Designing a minibinder for ribosomal protein uL24

The target is large ribosomal subunit protein uL24 from Planctomycetota.

Target sequence: MQKIRKGDKVQLIRGAGRPQTKDEKSKPSGEVLIVHPDKGTCIVSGQNLVWKHKKGTGPDNPGGRTQLEAEVQLSNVLYFDEELGRAEKVGFKEMNGRRVRYLKKSGKVIG

Starting binder sequence: DEELIRRFAYLLYEYYNGPDPDYYEREIKRLLRRMSRRARRRVYRKYRNFLPDGIYEFFRDFQ

Computed backbone of the complex, before any changes:
């Protein structure tokens, strides 16, 4: 079951953008800008930047190169908690008749 | 069936990306009741790893 939503801070756990030092691991990789549940991917702010060639549509709209975040597999990210300073796996539990997300190691409820 | 399946994908997208996930969860449940059994199985197979917990339980109980 998918636990990542738009606006979550996340940390990459695979690939070139993965944090490698202790200092990097104490910070989020970025914030989730969009989730694509039909593809199993998301867009993480500042991560996986690629150049995209934009074709011009006329004299008033010339083409060019722009830098955009490419999609990241949801299996390659973990929720990052800024207060705890680390990434943790997320679970669900029921509180007051609602399902809430919680961090499995700390037990902290996040929503 | 294809129109309802496309609408399911839209509502699920808005659940994860929109401002009011409770509203979209309710709309998904309403849509599932309108779908044929075949259509419900198709969306379950496609999205089972991305279903919100409340929708996952709805599928389990509705089947």
């Amino acid at each position: 079951m998918q636990k990542i939503r738009k606006g979550d801070k996340v940390q990459l756990i695979r690939g070139a953008g993965r944090p490698q030092t202790k200092d990097e691991k104490s910070k989020p990789s970025g914030e989730v800008l969009i989730v694509h549940p039909d593809k199993g991917t998301c867009i993480v702010s500042g991560q996986n930047l690629v150049w995209k060639h934009k074709k011009g549509t006329g004299p008033d709209n010339p083409g060019g190169r722009t830098q955009l975040e490419a999609e990241v597999q949801l299996s390659n990210v973990l929720y990052f908690d800024e207060e705890l300073g680390r990434a943790e796996k997320v679970g669900f539990k029921e509180m007051n008749g609602r399902r809430v997300r919680y961090l499995k190691k700390s037990g902290k409820v996040i929503g | 069936d294809e129109e309802l399946i496309r609408r399911f994908a839209y509502l699920l997208y808005e659940y994860y990306n929109g401002p009011d996930p409770d509203y979209y969860e309710r709309e998904i449940k309403r849509l599932l009741r309108r779908m044929s059994r075949r259509a419900r199985r198709r969306v379950y197979r496609k999205y089972r790893n991305f279903l919100p917990d409340g929708i996952y339980e709805f599928f389990r109980d509705f089947q």

Every structure and every verdict on binding here comes from calculation, not from experiment.

Trial 1. Q: The starting design is the first reference, the best design so far. What does Y16->N do in its first helix? A: The substitution is predicted to be harmful. Y16 rests against target Q2, V35 and P37, and its backbone hydrogen-bonds to that of target K6. With asparagine, the calculation cannot place the binder reliably. A small polar side chain probably cannot replace the broad ring over the nonpolar V35 and P37. Y16 stays.

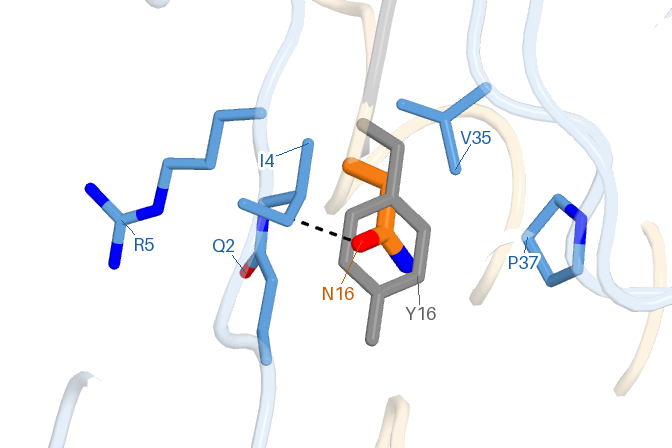
Binder Y16->N near target Q2, V35 and P37, with the old side chain gray, the new one orange and target residues blue, as in all close-ups. The close-ups each come from a single predicted structure, whose polar contacts are dashed; only those that persist from model to model count as bonds in the text.

Trial 2. Q: What about Y16->F, together with D53->N in a binder loop and E57->Q in helix 4? A: Predicted binding is weaker, and the binding mode is uncertain. The substitutions remove the hydroxyl of Y16, the charge of D53, which lies against target M1, F92 and R99, and the charge behind E57's salt bridge to R99. Losing two acids near an arginine could be costly, but the effects cannot be separated. None is kept.

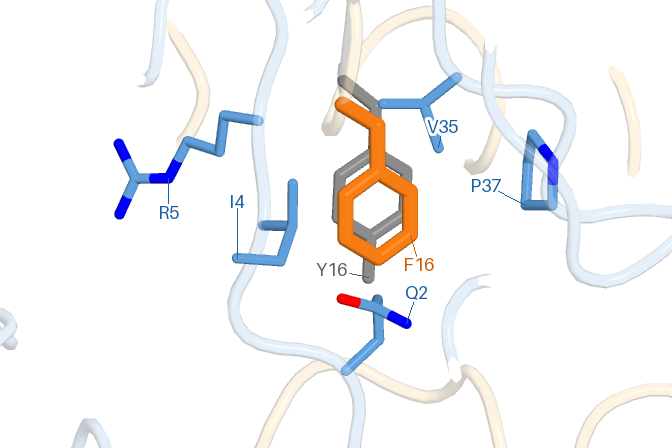
Binder Y16->F with target Q2, V35 and P37.

Trial 3. Q: How does the binder respond to F50->T, in the loop after helix 3? A: The calculation favors it. F50 spreads across target Q2, P37, G40 and L74. Threonine covers less surface, but it stays against P37 and gains a hydrogen bond to that residue's backbone. A well-placed polar contact seems able to make up for a large ring here. The T50 design becomes the reference.

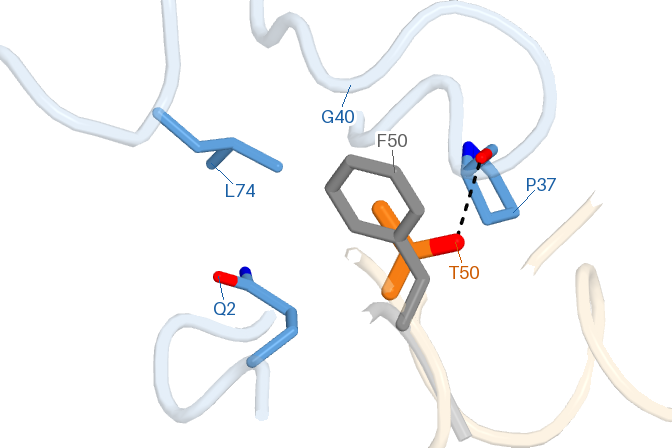
Binder F50->T with target Q2, P37, G40 and L74.

Trial 4. Q: What follows from T50->H and D53->L in that loop, plus Y56->I in helix 4? A: The set is predicted to be strongly deleterious. In the reference, T50 hydrogen-bonds to target P37, D53 touches target M1 and F92, and Y56 leans on M1. The variant has no dependable pose. Reshaping these neighboring contacts together may disturb the whole patch, though no single substitution can be blamed. The reference stands.

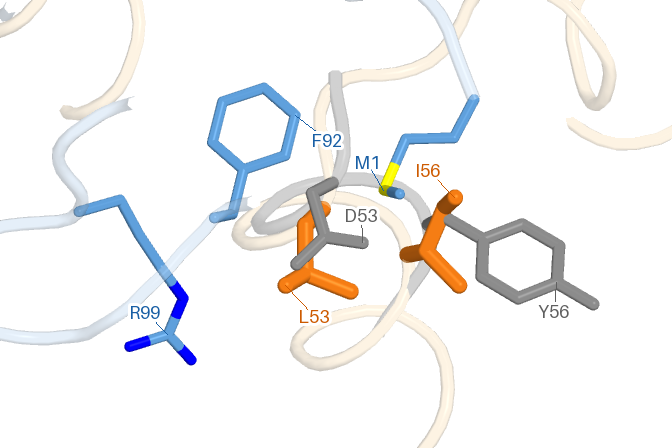
Binder D53->L and Y56->I with target M1, F92 and R99.

Trial 5. Q: Does the binder's loop substitution N49->A make a difference? A: It is predicted to be neutral. Asparagine only grazes target M1 and Q2, and alanine does the same, so the amide appears to add little. N49 is retained.

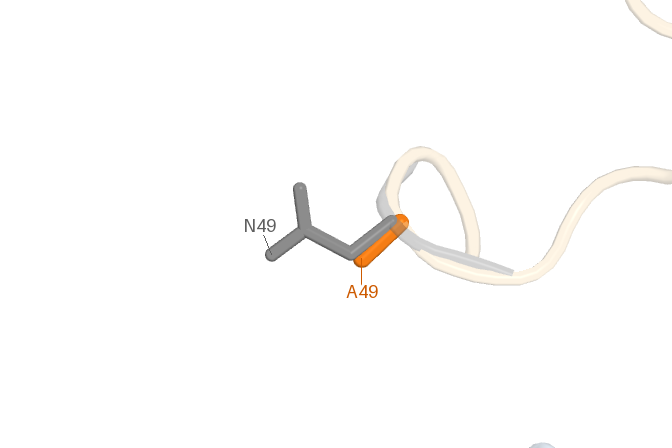
Binder N49->A, with no target residue near enough to draw.

Trial 6. Q: How do P21->M and L31->V in helix 2 fare alongside D53->E? A: Together they are predicted to be beneficial. Binder position 21 still touches target R5, position 53 still touches target M1 and F92, and position 31 has no lasting target contact in either form. Nearby, the backbones of binder Y15 and G18 gain hydrogen bonds to R5, while Y15's side-chain bond to R5 and E57's salt bridge to target R99 disappear. Replacing the rigid proline may let the binder settle differently around R5, but this trial cannot assign credit. All three enter the reference.

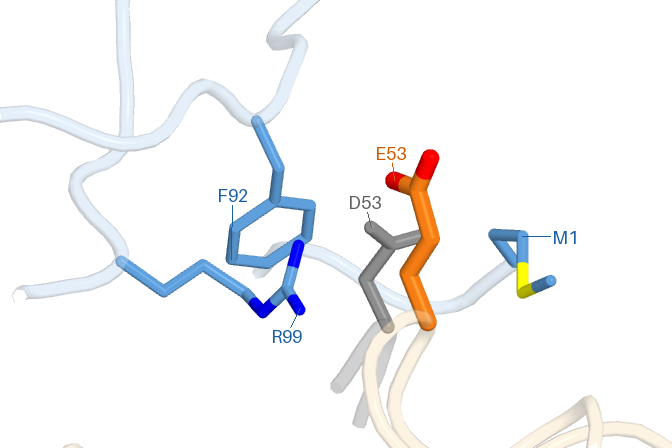
Binder D53->E with target M1, F92 and R99.

Trial 7. Q: What does N49->A do in this updated binder? A: Predicted binding is essentially unchanged. N49 skims target Q2, and alanine skims M1 and Q2. In both backgrounds the position sits at the rim and seems to matter little. The reference keeps N49.

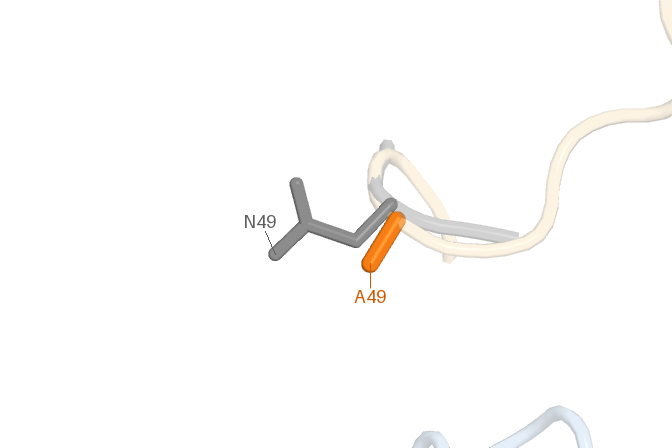
Binder N49->A, with no target residue within drawing range.

Trial 8. Q: What happens with Y15->F in helix 1, combined with T50->M and E53->D? A: The combination is predicted to be harmless, though no improvement. F15 keeps the backbone bond to target R5 and reaches target F92. M50 gives up the hydrogen bond to target P37 but lies against P37, G40 and L74. D53 keeps F92 and loses target M1. Elsewhere, binder M21 meets target V100, binder D22 and E25 engage target R99, and binder Y16 leaves target Q2. Gains and losses may cancel, so T50's hydrogen bond looks dispensable in this setting. Nothing is carried forward.

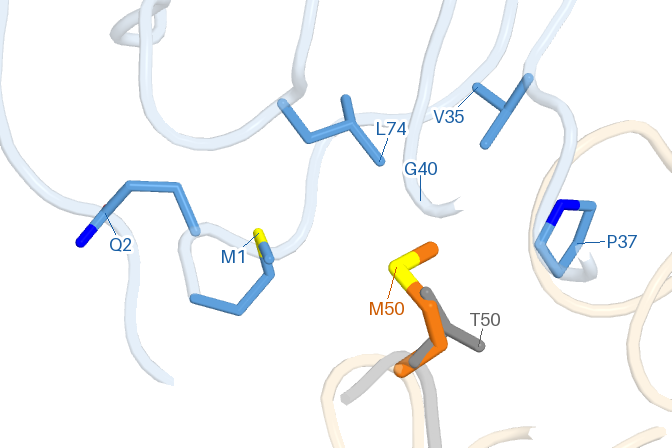
Binder T50->M with target Q2, P37, G40 and L74.

Trial 9. Q: What is the effect of K29->A in the binder's second helix? A: It is predicted to be helpful. K29 holds a positive charge close to target R99, whereas alanine makes no persistent target contact. Binder M21 now reaches target V100, and binder D22 hydrogen-bonds to the backbone of R99, although E53 loses target M1. Relieving charge repulsion probably lets helix 2 sit better against this strand. A29 joins the reference.

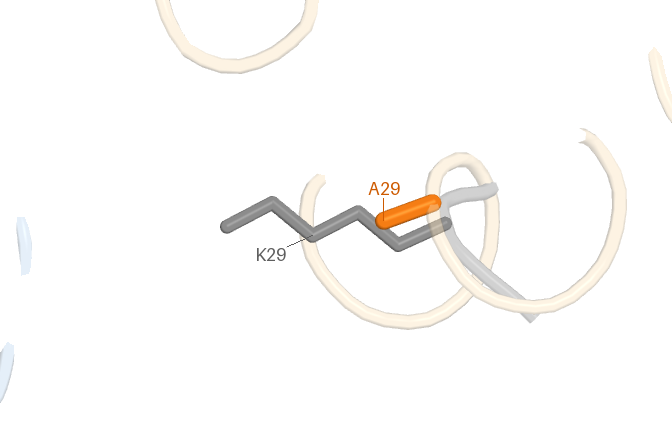
Binder K29->A, with no target residue close enough to show.

Trial 10. Q: How does the design take L12->F in helix 1, with T50->N and E53->V? A: Predicted binding is much weaker. In the reference, L12 and T50 both touch target P37, T50 also meets target Q2, and E53 rests on target F92. The variant's position on the target is unresolved. A larger ring could crowd P37, and valine removes an acid near the target's arginines, but neither idea is tested alone. All three are dropped.

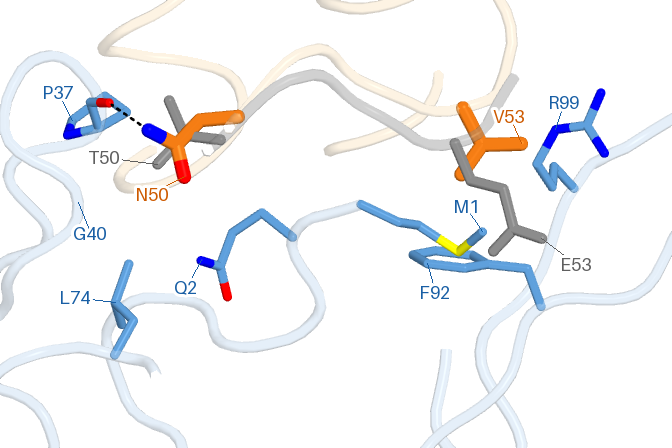
Binder T50->N and E53->V with target Q2, P37, F92 and R99.

Trial 11. Q: What comes of E25->Q in helix 2? A: The calculation disfavors it. Binder E25 lies along target R99 and forms a salt bridge with it, while glutamine makes only glancing contact. Since the two side chains are nearly the same size, the charge is the likely difference. This fits trial 9, where removing a positive charge near R99 is favored. E25 stays.

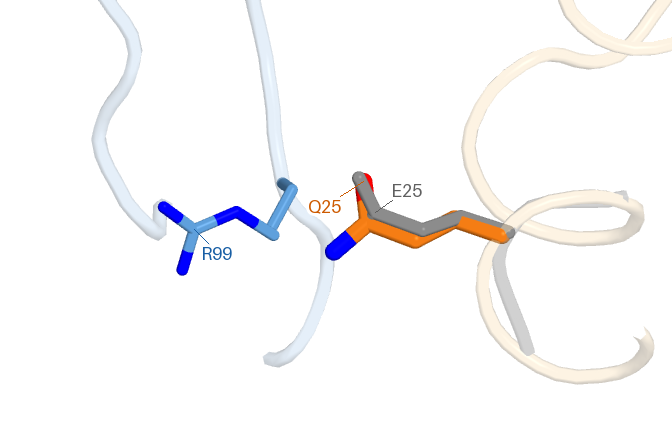
Binder E25->Q with target R99.

Trial 12. Q: And the charge reversal R7->E in the binder's first helix? A: Its predicted effect is neutral. Neither side chain holds a contact with the target, and the loss of binder Y56's contact with target M1 carries no evident cost. An added acid seems to need a partner to be useful. R7 remains.

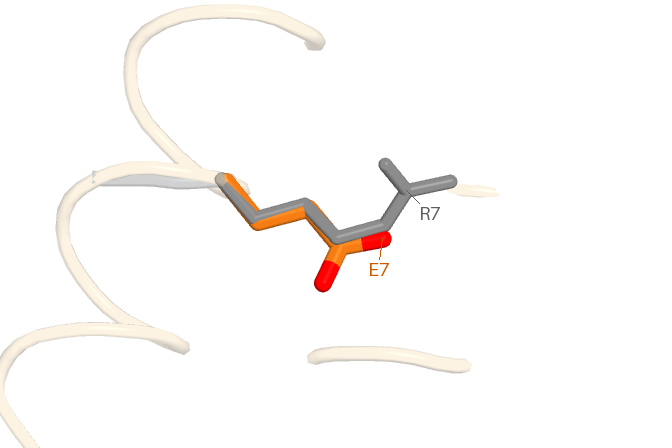
Binder R7->E, with no target residue near enough to appear.

Trial 13. Q: What if M21->P restores the binder's original residue in helix 2? A: The reversal is predicted to be deleterious. M21 by now nestles among target R5, F92, V100 and R101, whereas proline reaches only R5. The backbone bonds from binder Y15 and G18 to R5 vanish, as does binder D20's salt bridge to target R98. Y15 regains its side-chain bond to R5 and E53 touches target R99, apparently without compensating. This isolates a contribution from M21, probably through its long, flexible, nonpolar side chain, and it stays.

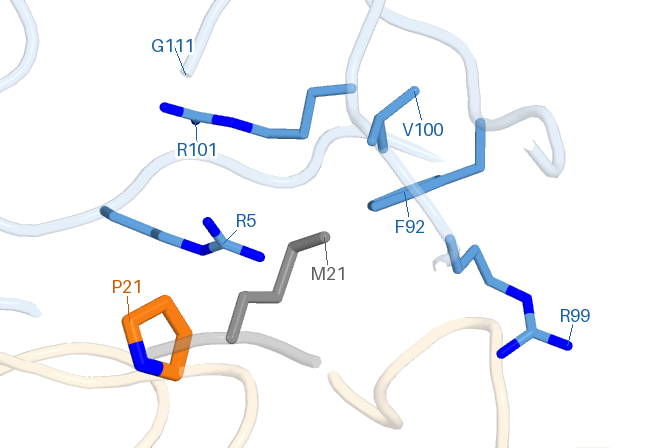
Binder M21->P with target R5, F92, V100 and R101.

Trial 14. Q: How does G54->F play out in the loop before helix 4? A: It is predicted to be very harmful. Glycine hardly reaches target R99, and phenylalanine does press against it. However, binder D20 loses its salt bridge to target R98, and M21 loses target V100 and R101. The ring may push the strand away from helix 2, or the loop may need glycine's flexibility. A new contact need not be a net gain, and G54 is kept.

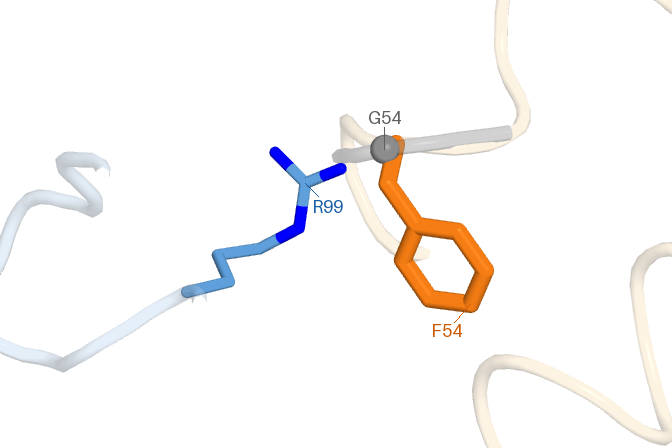
Binder G54->F with target R99.

Trial 15. Q: What does G18->A do in the loop between helices 1 and 2? A: Predicted binding weakens. The backbone bond to target R5 survives, and binder E53 regains target M1, but the D20 salt bridge to target R98, the M21 contact with target V100 and the D22 bond to target R99's backbone are lost. Glycine allows backbone angles that alanine resists, so it may help this turn position helix 2. The reference keeps G18.

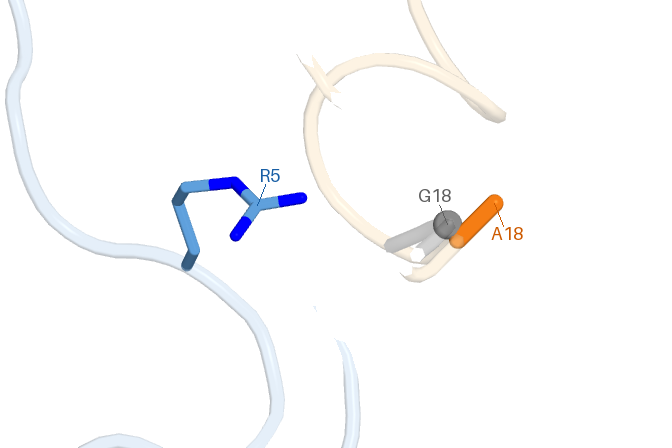
Binder G18->A with target R5.

Trial 16. Q: What is the result of N17->W at the end of helix 1? A: The calculation strongly disfavors it. Binder N17 fits against target K6 and V35 and hydrogen-bonds to the V35 backbone. With tryptophan, no trustworthy arrangement emerges. The bulky ring probably neither fits this space nor reproduces the amide's bond to the strand. N17 stays.

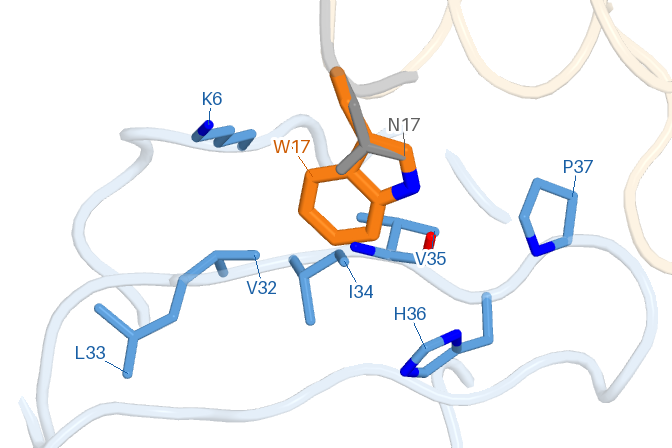
Binder N17->W, laid onto the reference pose, with target K6, I34, V35 and P37.

Trial 17. Q: What about L12->M and N17->A in helix 1, with R26->D in helix 2? A: Predicted binding is far weaker, and the pose is again uncertain. In the reference, L12 touches target P37, N17 bonds to target V35, and R26 only brushes target R98. Alanine cannot make N17's side-chain hydrogen bond, a loss that could explain this trial and the previous one, though the other substitutions may contribute. None is adopted.

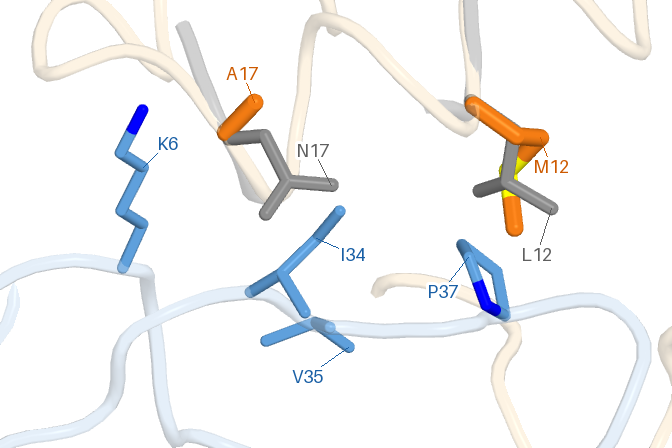
Binder N17->A and L12->M, laid onto the reference pose, with target K6, I34, V35 and P37.

Trial 18. Q: How does the binder fare with Y16->E, K46->Y in helix 3 and N49->S? A: The set is predicted to be highly deleterious, and the binder cannot be placed with confidence. K46 and N49 make only marginal contact with target D38 and Q2, respectively, while Y16 covers target V35 and P37. Putting a charge on that nonpolar patch is the likeliest cause, in line with trial 1, although it is not isolated here. The reference is unchanged.

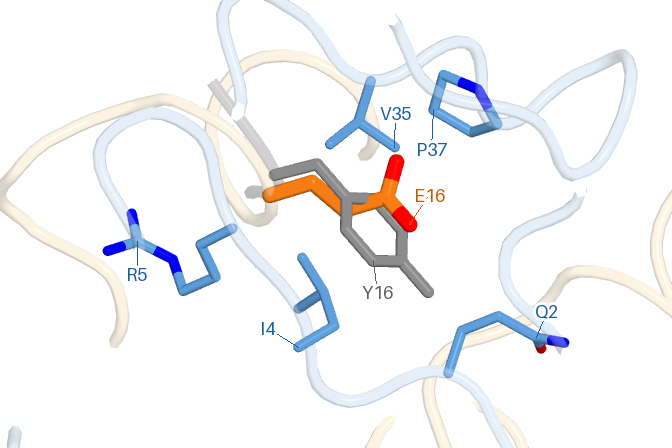
Binder Y16->E, laid onto the reference pose, with target Q2, V35 and P37.

The best design is the reference from trial 9, carrying P21->M, K29->A, L31->V, F50->T and D53->E. Its predicted binding is much stronger than that of the start, and its interface is modelled with confidence.

Final binder sequence: DEELIRRFAYLLYEYYNGPDMDYYEREIARVLRRMSRRARRRVYRKYRNTLPEGIYEFFRDFQ

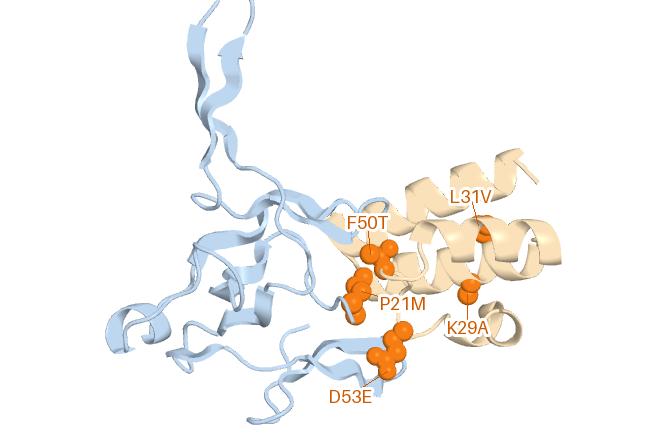
The final complex, with the target pale blue, the binder pale orange and the side chains that differ from the start as orange spheres.

What does this target want from a binder? Around target K6, I34, V35 and P37, the predictions favor a helix presenting L12, Y13, the ring of Y16 and the small hydrogen-bonding amide of N17. Binder Y47 and T50 also meet P37. Threonine is preferred to phenylalanine at 50, though methionine is tolerated in combination. Target R5 takes hydrogen bonds from the backbones of binder Y15 and G18, and joins target F92, V100 and R101 around a long nonpolar side chain, M21. Target R98 and R99 suit acids at binder positions 20, 22 and 25, with E25 the one tested directly. Binder E53 and Y56 cover target F92 and M1.

The predictions argue against a positive charge at binder position 29, removing the charge at 25, proline at 21, a small polar residue at 16, bulk at 17 or 54, and even alanine in place of G18. Positions 7 and 49 appear indifferent to the substitutions tried.